# Design review: a minibinder against a Tunicatimonas nucleotidyltransferase domain-containing protein

The target is a nucleotidyltransferase domain-containing protein from Tunicatimonas.

Target sequence: MPLTNLLTSLLQKALPQIQAIYLFGSIAQGQSTPESDVDIAILCPERLEPLHRWNLAQQLARELHRDVDLIDLQQASTVMRFQVVSTSERIYTQDENKMAWWELQVYQLYLTLNDDRKPILDEIKKTGTIYGR

Starting binder sequence: SKELKKELKKIMKRLWVKFLGGDEDDFEEFFNKNVDDPDDFEEILKFLKKFLKIFKEFFKRLR

Structure prediction before any mutation:
């Protein structure tokens, strides 16, 4: 069974409401070996409790015989969401159209984040100081 | 709705220019080649999925 099919099956069983699964890192870049870590990002309707996320990552590691890094996209920063969306392989989605829209919003938010930081940089140039931000 | 479809096209055009460095006229040409009826939401979503694949390929090459 391909790794992606096994991973999707395990995650759908553990999280029946899962909306998307992404593989990123060395596996997504085609640079993996059988010993490579598995970098996974997931999206659910609700954030995962920290202990639940840790237990799930440990369960996946046991089933896959590899270390697993599991990111909850509900709790990820805009920068992290952008990195996952732009560099990863989406191996599962519950709704292709909703996830396409969600991904577009990630890109738009990332662009907006960069624009919002520009006035702060201009102010530093004018005054040479930064007040406690 | 018509407003959502216009918003989607507008967002994609902004990303094309800001991230890909593309010309707005080239985006319009690409959009028009792939979307026969811009009022058809399913065609817009199909185009969005194609656009996102191009975007991902661009970022893969930057690594």
């Amino acid at each position: 069974m391909p790794l992606t099919n096994l991973l999707t099956s395990l995650l759908q069983k553990a999280l029946p409401q899962i909306q998307a699964i992404y593989l990123f890192g060395s596996i997504a870049q085609g640079q993996s070996t059988p010993e490579s870590d598995v970098d996974i990002a997931i999206l659910c309707p609700e954030r995962l409790e920290p202990l639940h996320r840790w237990n799930l990552a440990q369960q996946l590691a046991r089933e896959l015989h590899r270390d697993v890094d599991l990111i909850d996209l509900q709790q990820a920063s805009t920068v992290m969401r952008f990195q996952v969306v732009s560099t990863s392989e989406r191996i599962y989605t519950q709704d292709e159209n909703k996830m396409a829209w969600w991904e577009l919003q990630v890109y738009q938010l990332y662009l907006t984040l960069n624009d919002d930081r520009k006035p702060i940089l201009d102010e530093i140039k004018k005054t040479g100081t930064i007040y406690g931000r | 709705s018509k407003e959502l479809k216009k918003e989607l096209k507008k967002i994609m055009k902004r990303l094309w220019v800001k991230f890909l460095g593309g010309d707005e006229d080239d985006f319009e040409e690409f959009f028009n080649k792939n979307v026969d009826d811009p009022d058809d939401f399913e065609e817009i979503l199909k185009f969005l999925k194609k656009f996102l694949k191009i975007f991902k390929e661009f970022f893969k090459r930057l690594r």

All structures and binding outcomes here are predictions from modelled complexes, not measurements.

## Round 1: Leu52Ile

Leu52, in the binder's third helix, rests against the target's Ala100 and Tyr107. With isoleucine there, the design is predicted to bind far worse, and the starting design remains the parent. The variant cannot be placed reliably on the target. Isoleucine branches closer to the backbone, which may spoil the fit or weaken the helix.

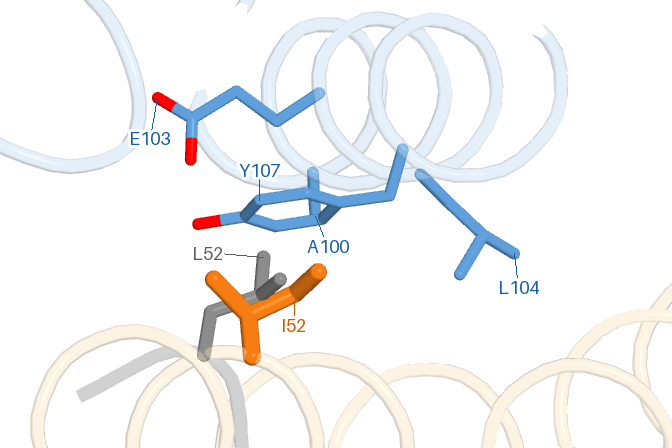
Leu52Ile, with the old side chain in gray, the new one in orange, and target residues Ala100, Leu104 and Tyr107 in blue. Each close-up shows one of several predicted models, with close polar atoms joined by dashes; the text goes by what most predictions agree on, which may be fewer bonds.

## Round 2: Ile11Val and Leu48Ile

Ile11, in the binder's first helix, touches target Leu104 and Gln108, while Leu48, in its third, meets target Ala100 and Leu104. Together the changes underperform badly in silico and are dropped. No dependable complex emerges. Both helices may lose their fit around Leu104, though this round cannot separate the two effects.

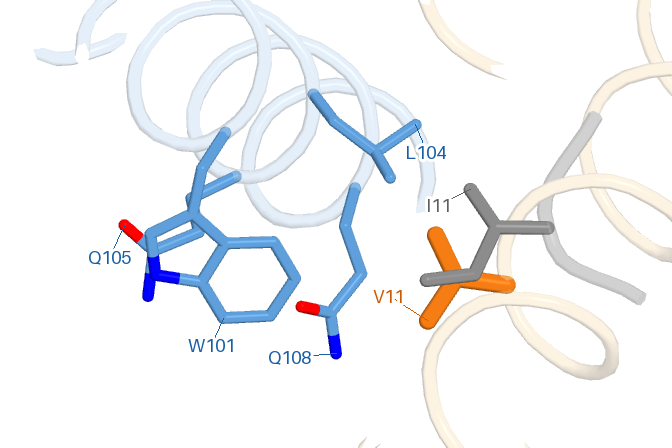
Ile11Val beside target Trp101, Leu104 and Gln108.

## Round 3: Phe55Tyr

This change adds a hydroxyl to the binder's Phe55, which lies against target Tyr107 from the third helix. It is predicted to impair binding severely, so the parent stands. The binding geometry becomes uncertain, perhaps because the hydroxyl would be buried without a hydrogen-bond partner.

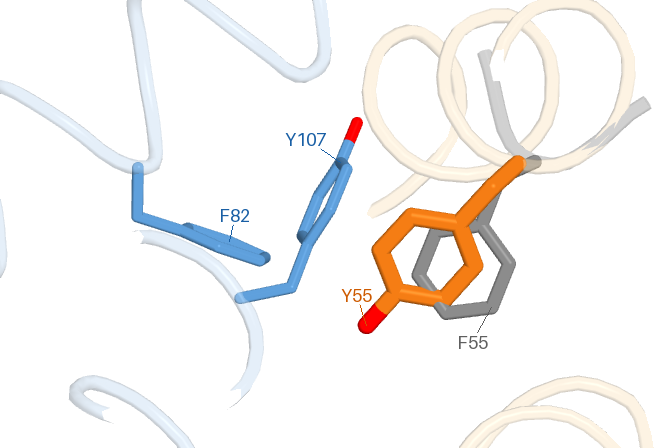
Phe55Tyr overlaid on the parent's pose, near target Phe82 and Tyr107.

## Round 4: Lys56Arg and Arg63Gln

The binder's Lys56, in the third helix, contacts target Ser86, and its terminal Arg63 contacts target Gln29. The variant is about level by the score and is not kept. Arg56 hydrogen-bonds to the target backbone at Val85 and Ser88 and forms a salt bridge with Glu103, while Gln63 meets target Thr87. Repulsion from the target's nearby Arg90 may offset the new bonds.

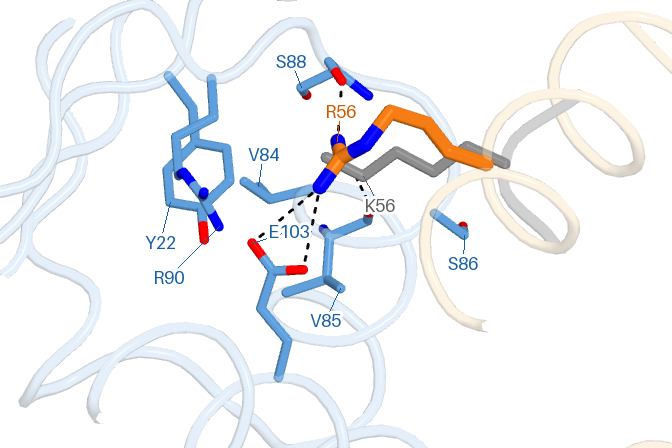
Lys56Arg among target Val85, Ser88, Arg90 and Glu103.

## Round 5: Leu4Met and Lys56Leu

Leu4, early in the binder's first helix, leans on target Trp101, and binder Lys56 touches target Ser86. Replacing both is predicted to diminish binding sharply, and neither change is retained. There is no trustworthy pose to inspect. Leucine may suit the polar surroundings of position 56 poorly, but Met4 could also be responsible.

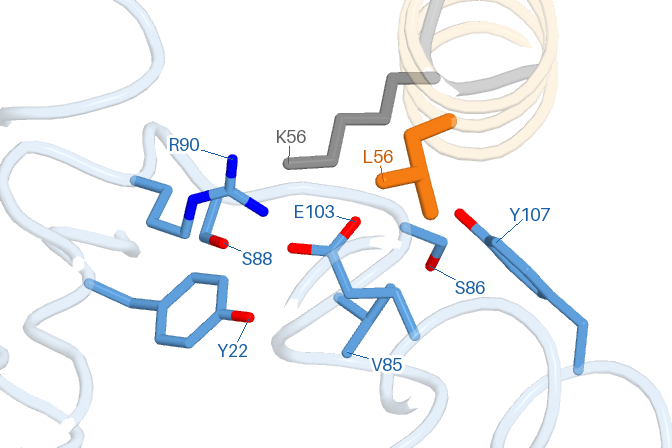
Lys56Leu overlaid on the parent's pose, near target Ser86, Ser88 and Glu103.

## Round 6: Leu45Met

Leu45, in the binder's third helix, sits against target Asn97. The methionine variant outperforms the parent in silico and takes its place. Met45 keeps the same partner, while binder Met12 gains contact with target Leu104, and binder Lys49 with target Glu96 and Asn97. A flexible, unbranched side chain may let both helices settle more closely.

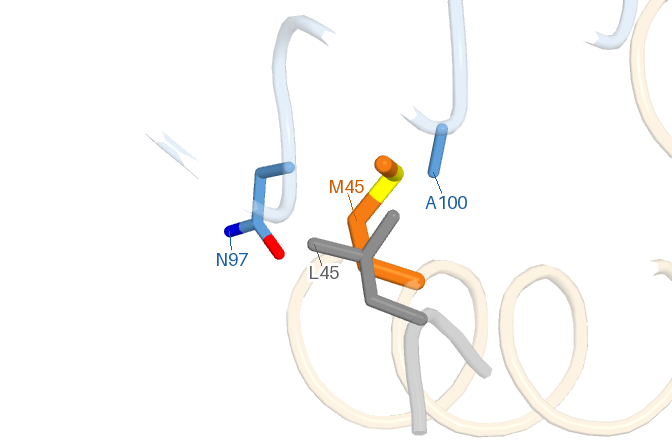
Leu45Met beside target Asn97 and Ala100.

## Round 7: Lys56Arg

In the new parent, binder Lys56 touches target Ser86 and hydrogen-bonds to the backbone of Ser88. Arginine alone leaves predicted binding essentially unchanged, so lysine stays. The binder shifts, and Arg56 bonds to the backbone of target Val85 and Ser88 and pairs with Glu103. The cost of stripping water from these groups may cancel the gain.

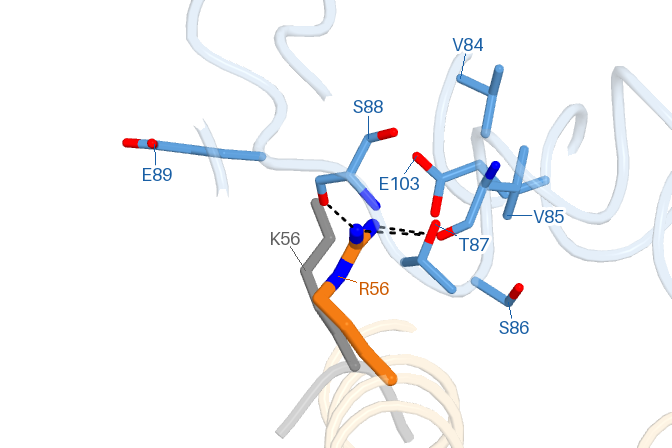
Lys56Arg with target Val85, Ser88 and Glu103.

## Round 8: Leu15Tyr

From the first helix, binder Leu15 nestles against target Tyr107 and Leu111. Tyrosine is far inferior by the score and is discarded. The modelling finds no convincing arrangement, plausibly because a large ring with a polar tip does not fit this hydrophobic site.

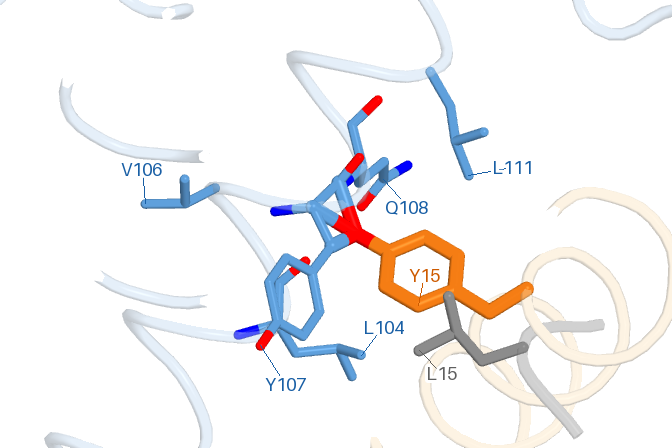
Leu15Tyr near target Tyr107, Gln108 and Leu111.

## Round 9: Ile11Phe and Phe59Arg

Binder Ile11 contacts target Leu104 and Gln108, and Phe59, late in the binder's third helix, covers target Phe82, Ser86 and Tyr107. The double variant is predicted to bind much worse, leaving the parent in place. Its position on the target is unresolved. Crowding at 11, a charge on the largely aromatic patch at 59, or both could explain the loss.

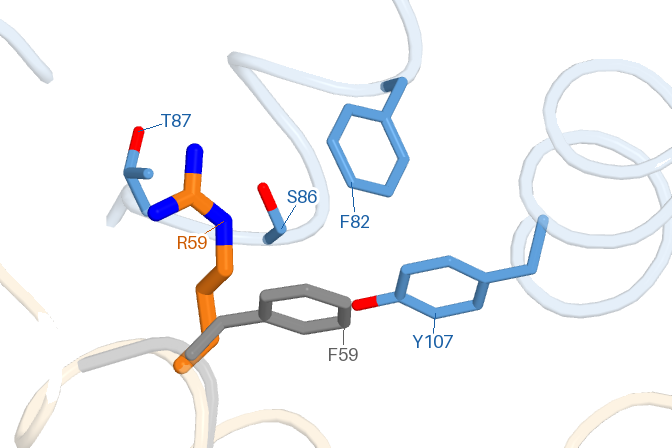
Phe59Arg overlaid on the parent's pose, near target Phe82, Ser86 and Tyr107.

## Round 10: Phe19Leu and Phe55His

Phe19, in the binder's first helix, lies on target Tyr110 and Leu111, and binder Phe55 on target Tyr107. These changes are predicted to impair binding greatly and are set aside. No reliable contacts can be read. Histidine may be too polar at 55, echoing tyrosine, although Leu19 is not tested separately.

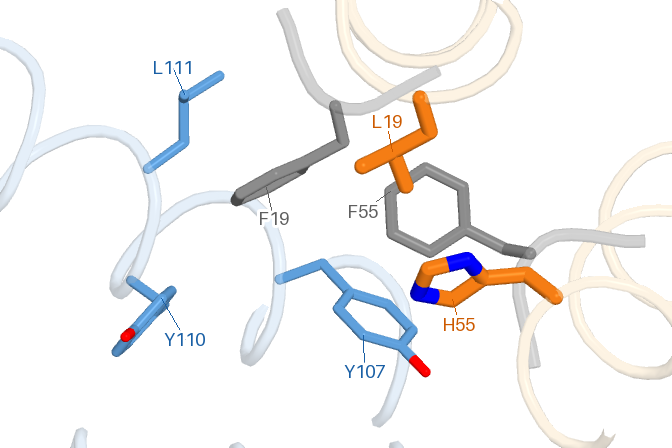
Phe19Leu and Phe55His overlaid on the parent's pose, with target Tyr107, Tyr110 and Leu111.

## Round 11: Phe59Ala

Alanine removes the ring that binder Phe59 sets against target Phe82, Ser86 and Tyr107. The variant underperforms in silico and is not carried forward. Ala59 only grazes Ser86. Binder Phe19 now reaches target Phe82, but apparently does not make up for the lost hydrophobic contact.

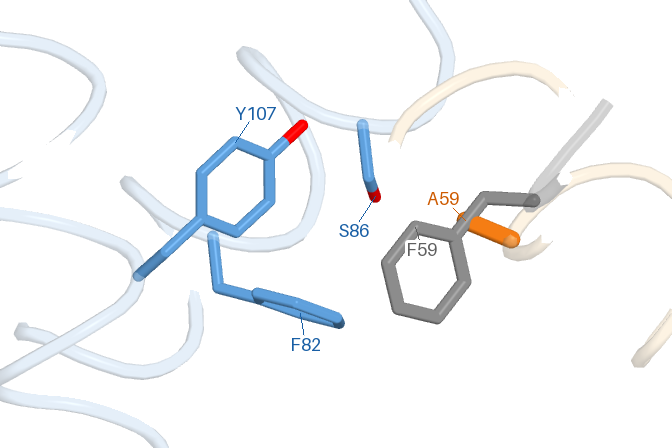
Phe59Ala facing target Phe82, Ser86 and Tyr107.

## Round 12: Arg14Leu and Leu48Tyr

Arg14, in the binder's first helix, touches target Leu111 and forms a salt bridge with Asp115, while binder Leu48 sits on target Ala100 and Leu104. By the score the variant is greatly inferior, and the parent holds. With no credible complex, the lost salt bridge and the bulk of Tyr48 both remain possible causes.

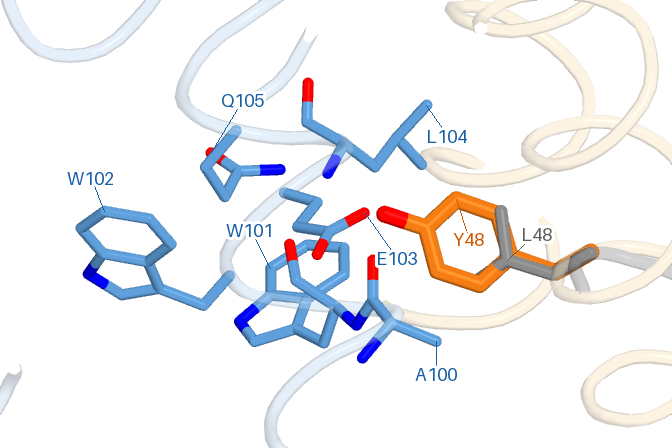
Leu48Tyr overlaid on the parent's pose, near target Ala100, Trp101 and Leu104.

## Round 13: Phe19Met and Lys56Arg

Binder Phe19 contacts target Tyr110 and Leu111, and binder Lys56 meets target Ser86 and the Ser88 backbone. The pair of changes is predicted to boost binding, and both enter the parent. In a shifted pose, Met19 keeps the old partners and adds target Phe82 and Tyr107, while Arg56 repeats its bonds from round 7. Since arginine alone made little difference on the same parent, the gain probably comes from methionine's flexible reach, possibly in concert with Arg56.

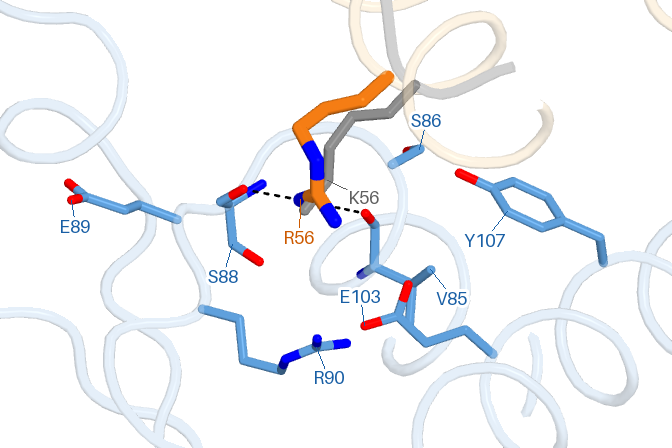
Lys56Arg beside target Val85, Ser88 and Glu103.

## Round 14: Phe59Glu

Glutamate replaces binder Phe59 over target Phe82, Ser86 and Tyr107. The result is predicted to bind far worse, so phenylalanine stays. The binder finds no well-defined placement, probably because a carboxylate is costly to bury against aromatic rings.

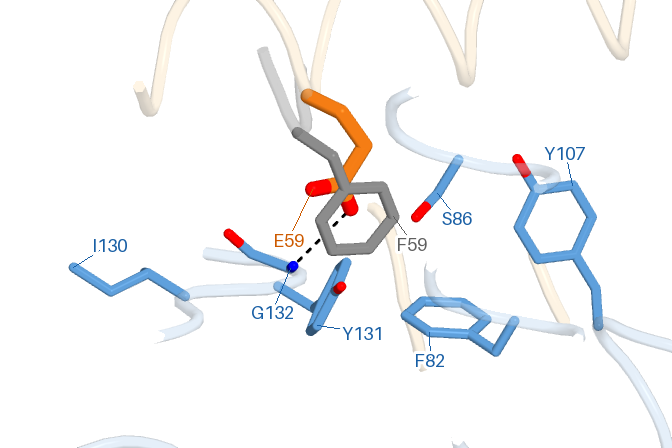
Phe59Glu near target Phe82, Ser86 and Tyr107.

## Round 15: Leu48Ile

Binder Leu48, on target Ala100 and Leu104, now becomes isoleucine with no accompanying change. The variant performs comparably in silico, and the parent is unchanged. Ile48 keeps both partners, while target Leu104 gains contact with binder Phe51 and Leu52 and loses binder Ile11. This tolerance casts suspicion on Ile11Val in round 2, although the parent differed then.

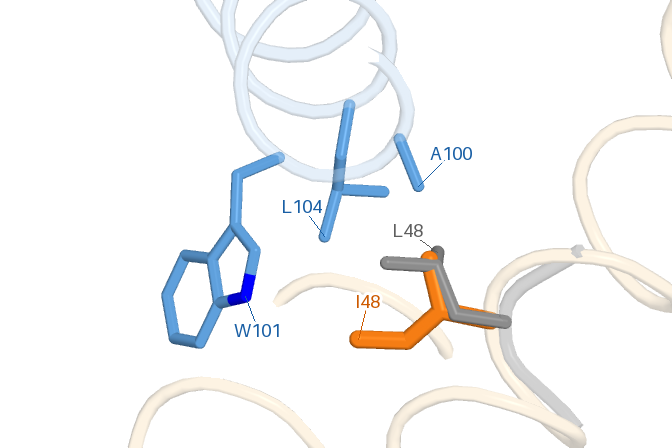
Leu48Ile beside target Ala100, Trp101 and Leu104.

## Round 16: Leu8Gly

Glycine removes the side chain of Leu8, which rests on target Trp101 from the binder's first helix. This design is predicted to bind better and becomes the parent. Gly8 only brushes target Trp101 and Leu104. Binder Leu48 now reaches Trp101, and binder Met19 loses target Tyr107. Extra room for the tryptophan may help, but the contacts do not clearly explain the gain, especially as glycine usually destabilizes helices.

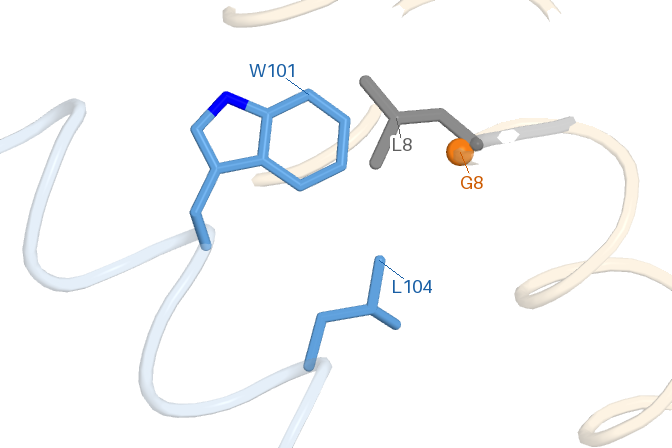
Leu8Gly facing target Trp101 and Leu104.

## Round 17: Leu15Met and Leu48Phe

Binder Leu15 touches target Tyr107 and Leu111, and binder Leu48 spans target Ala100, Trp101 and Leu104. The combination is predicted to diminish binding and is dropped. Met15 loses Leu111 and Phe48 loses Ala100. New contacts elsewhere, including a salt bridge from binder Lys18 to target Asp115, seem not to replace the fit of the leucines. Either change could be responsible.

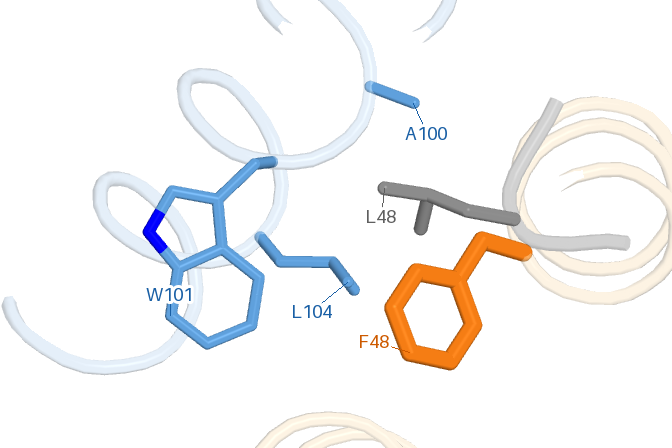
Leu48Phe with target Ala100, Trp101 and Leu104.

## Round 18: Phe55Leu and Phe59Leu

Both binder phenylalanines touch target Tyr107, and Phe59 also covers target Phe82 and Ser86. The double leucine variant is superior by the score, and both changes are kept. The leucines retain those partners, while binder Met19 regains Tyr107, binder Leu52 trades target Glu103 for Leu104, and binder Leu62 reaches target Ile124. Smaller hydrophobic side chains may let the helix lie closer, though neither change can be credited alone.

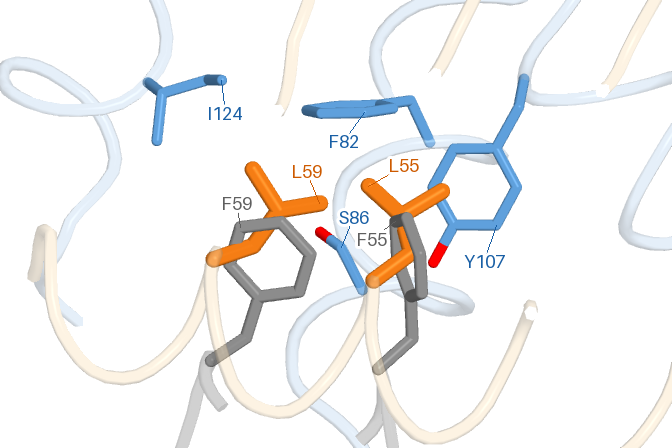
Phe55Leu and Phe59Leu with target Phe82, Ser86, Tyr107 and Ile124.

## The resulting design

The best design carries Leu8Gly, Phe19Met, Leu45Met, Phe55Leu, Lys56Arg and Phe59Leu. It is predicted to bind far better than the starting design, with a confidently modelled interface.

Final binder sequence: SKELKKEGKKIMKRLWVKMLGGDEDDFEEFFNKNVDDPDDFEEIMKFLKKFLKILREFLKRLR

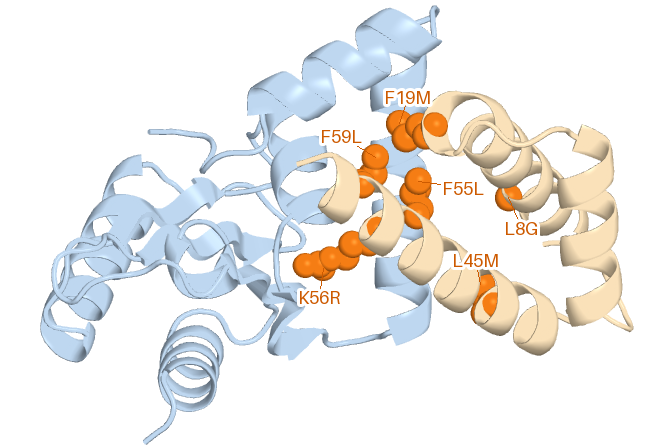
The whole final complex, with the target in pale blue, the binder in pale orange and side chains that differ from the start as orange spheres.

## What this target wants from a binder

The predictions favor two helices laying medium-sized hydrophobic side chains over the target's Phe82, Ala100, Trp101, Leu104, Tyr107 and Leu111. On the binder's first helix, Ile11, Leu15 and a flexible Met19 carry this contact, with Leu4 beside target Trp101 and glycine preferred to leucine at 8. On the third helix, leucines at 48, 52, 55 and 59 form the main ridge. Isoleucine is tolerated at 48 in a later parent but strongly disfavored at 52.

At the edges, the models favor binder Met45 beside target Asn97, and a long hydrogen-bond donor at 56, lysine or arginine, reaching the backbone of target Ser88. An added salt bridge there brings no clear predicted gain by itself.

The predictions argue against a charged or very small residue at binder position 59, a polar ring at 55, and tyrosine at 15. Aromatic residues at 11 or 48, valine at 11, and leucine at 14 or 56 also deserve caution, though each appears only alongside another change.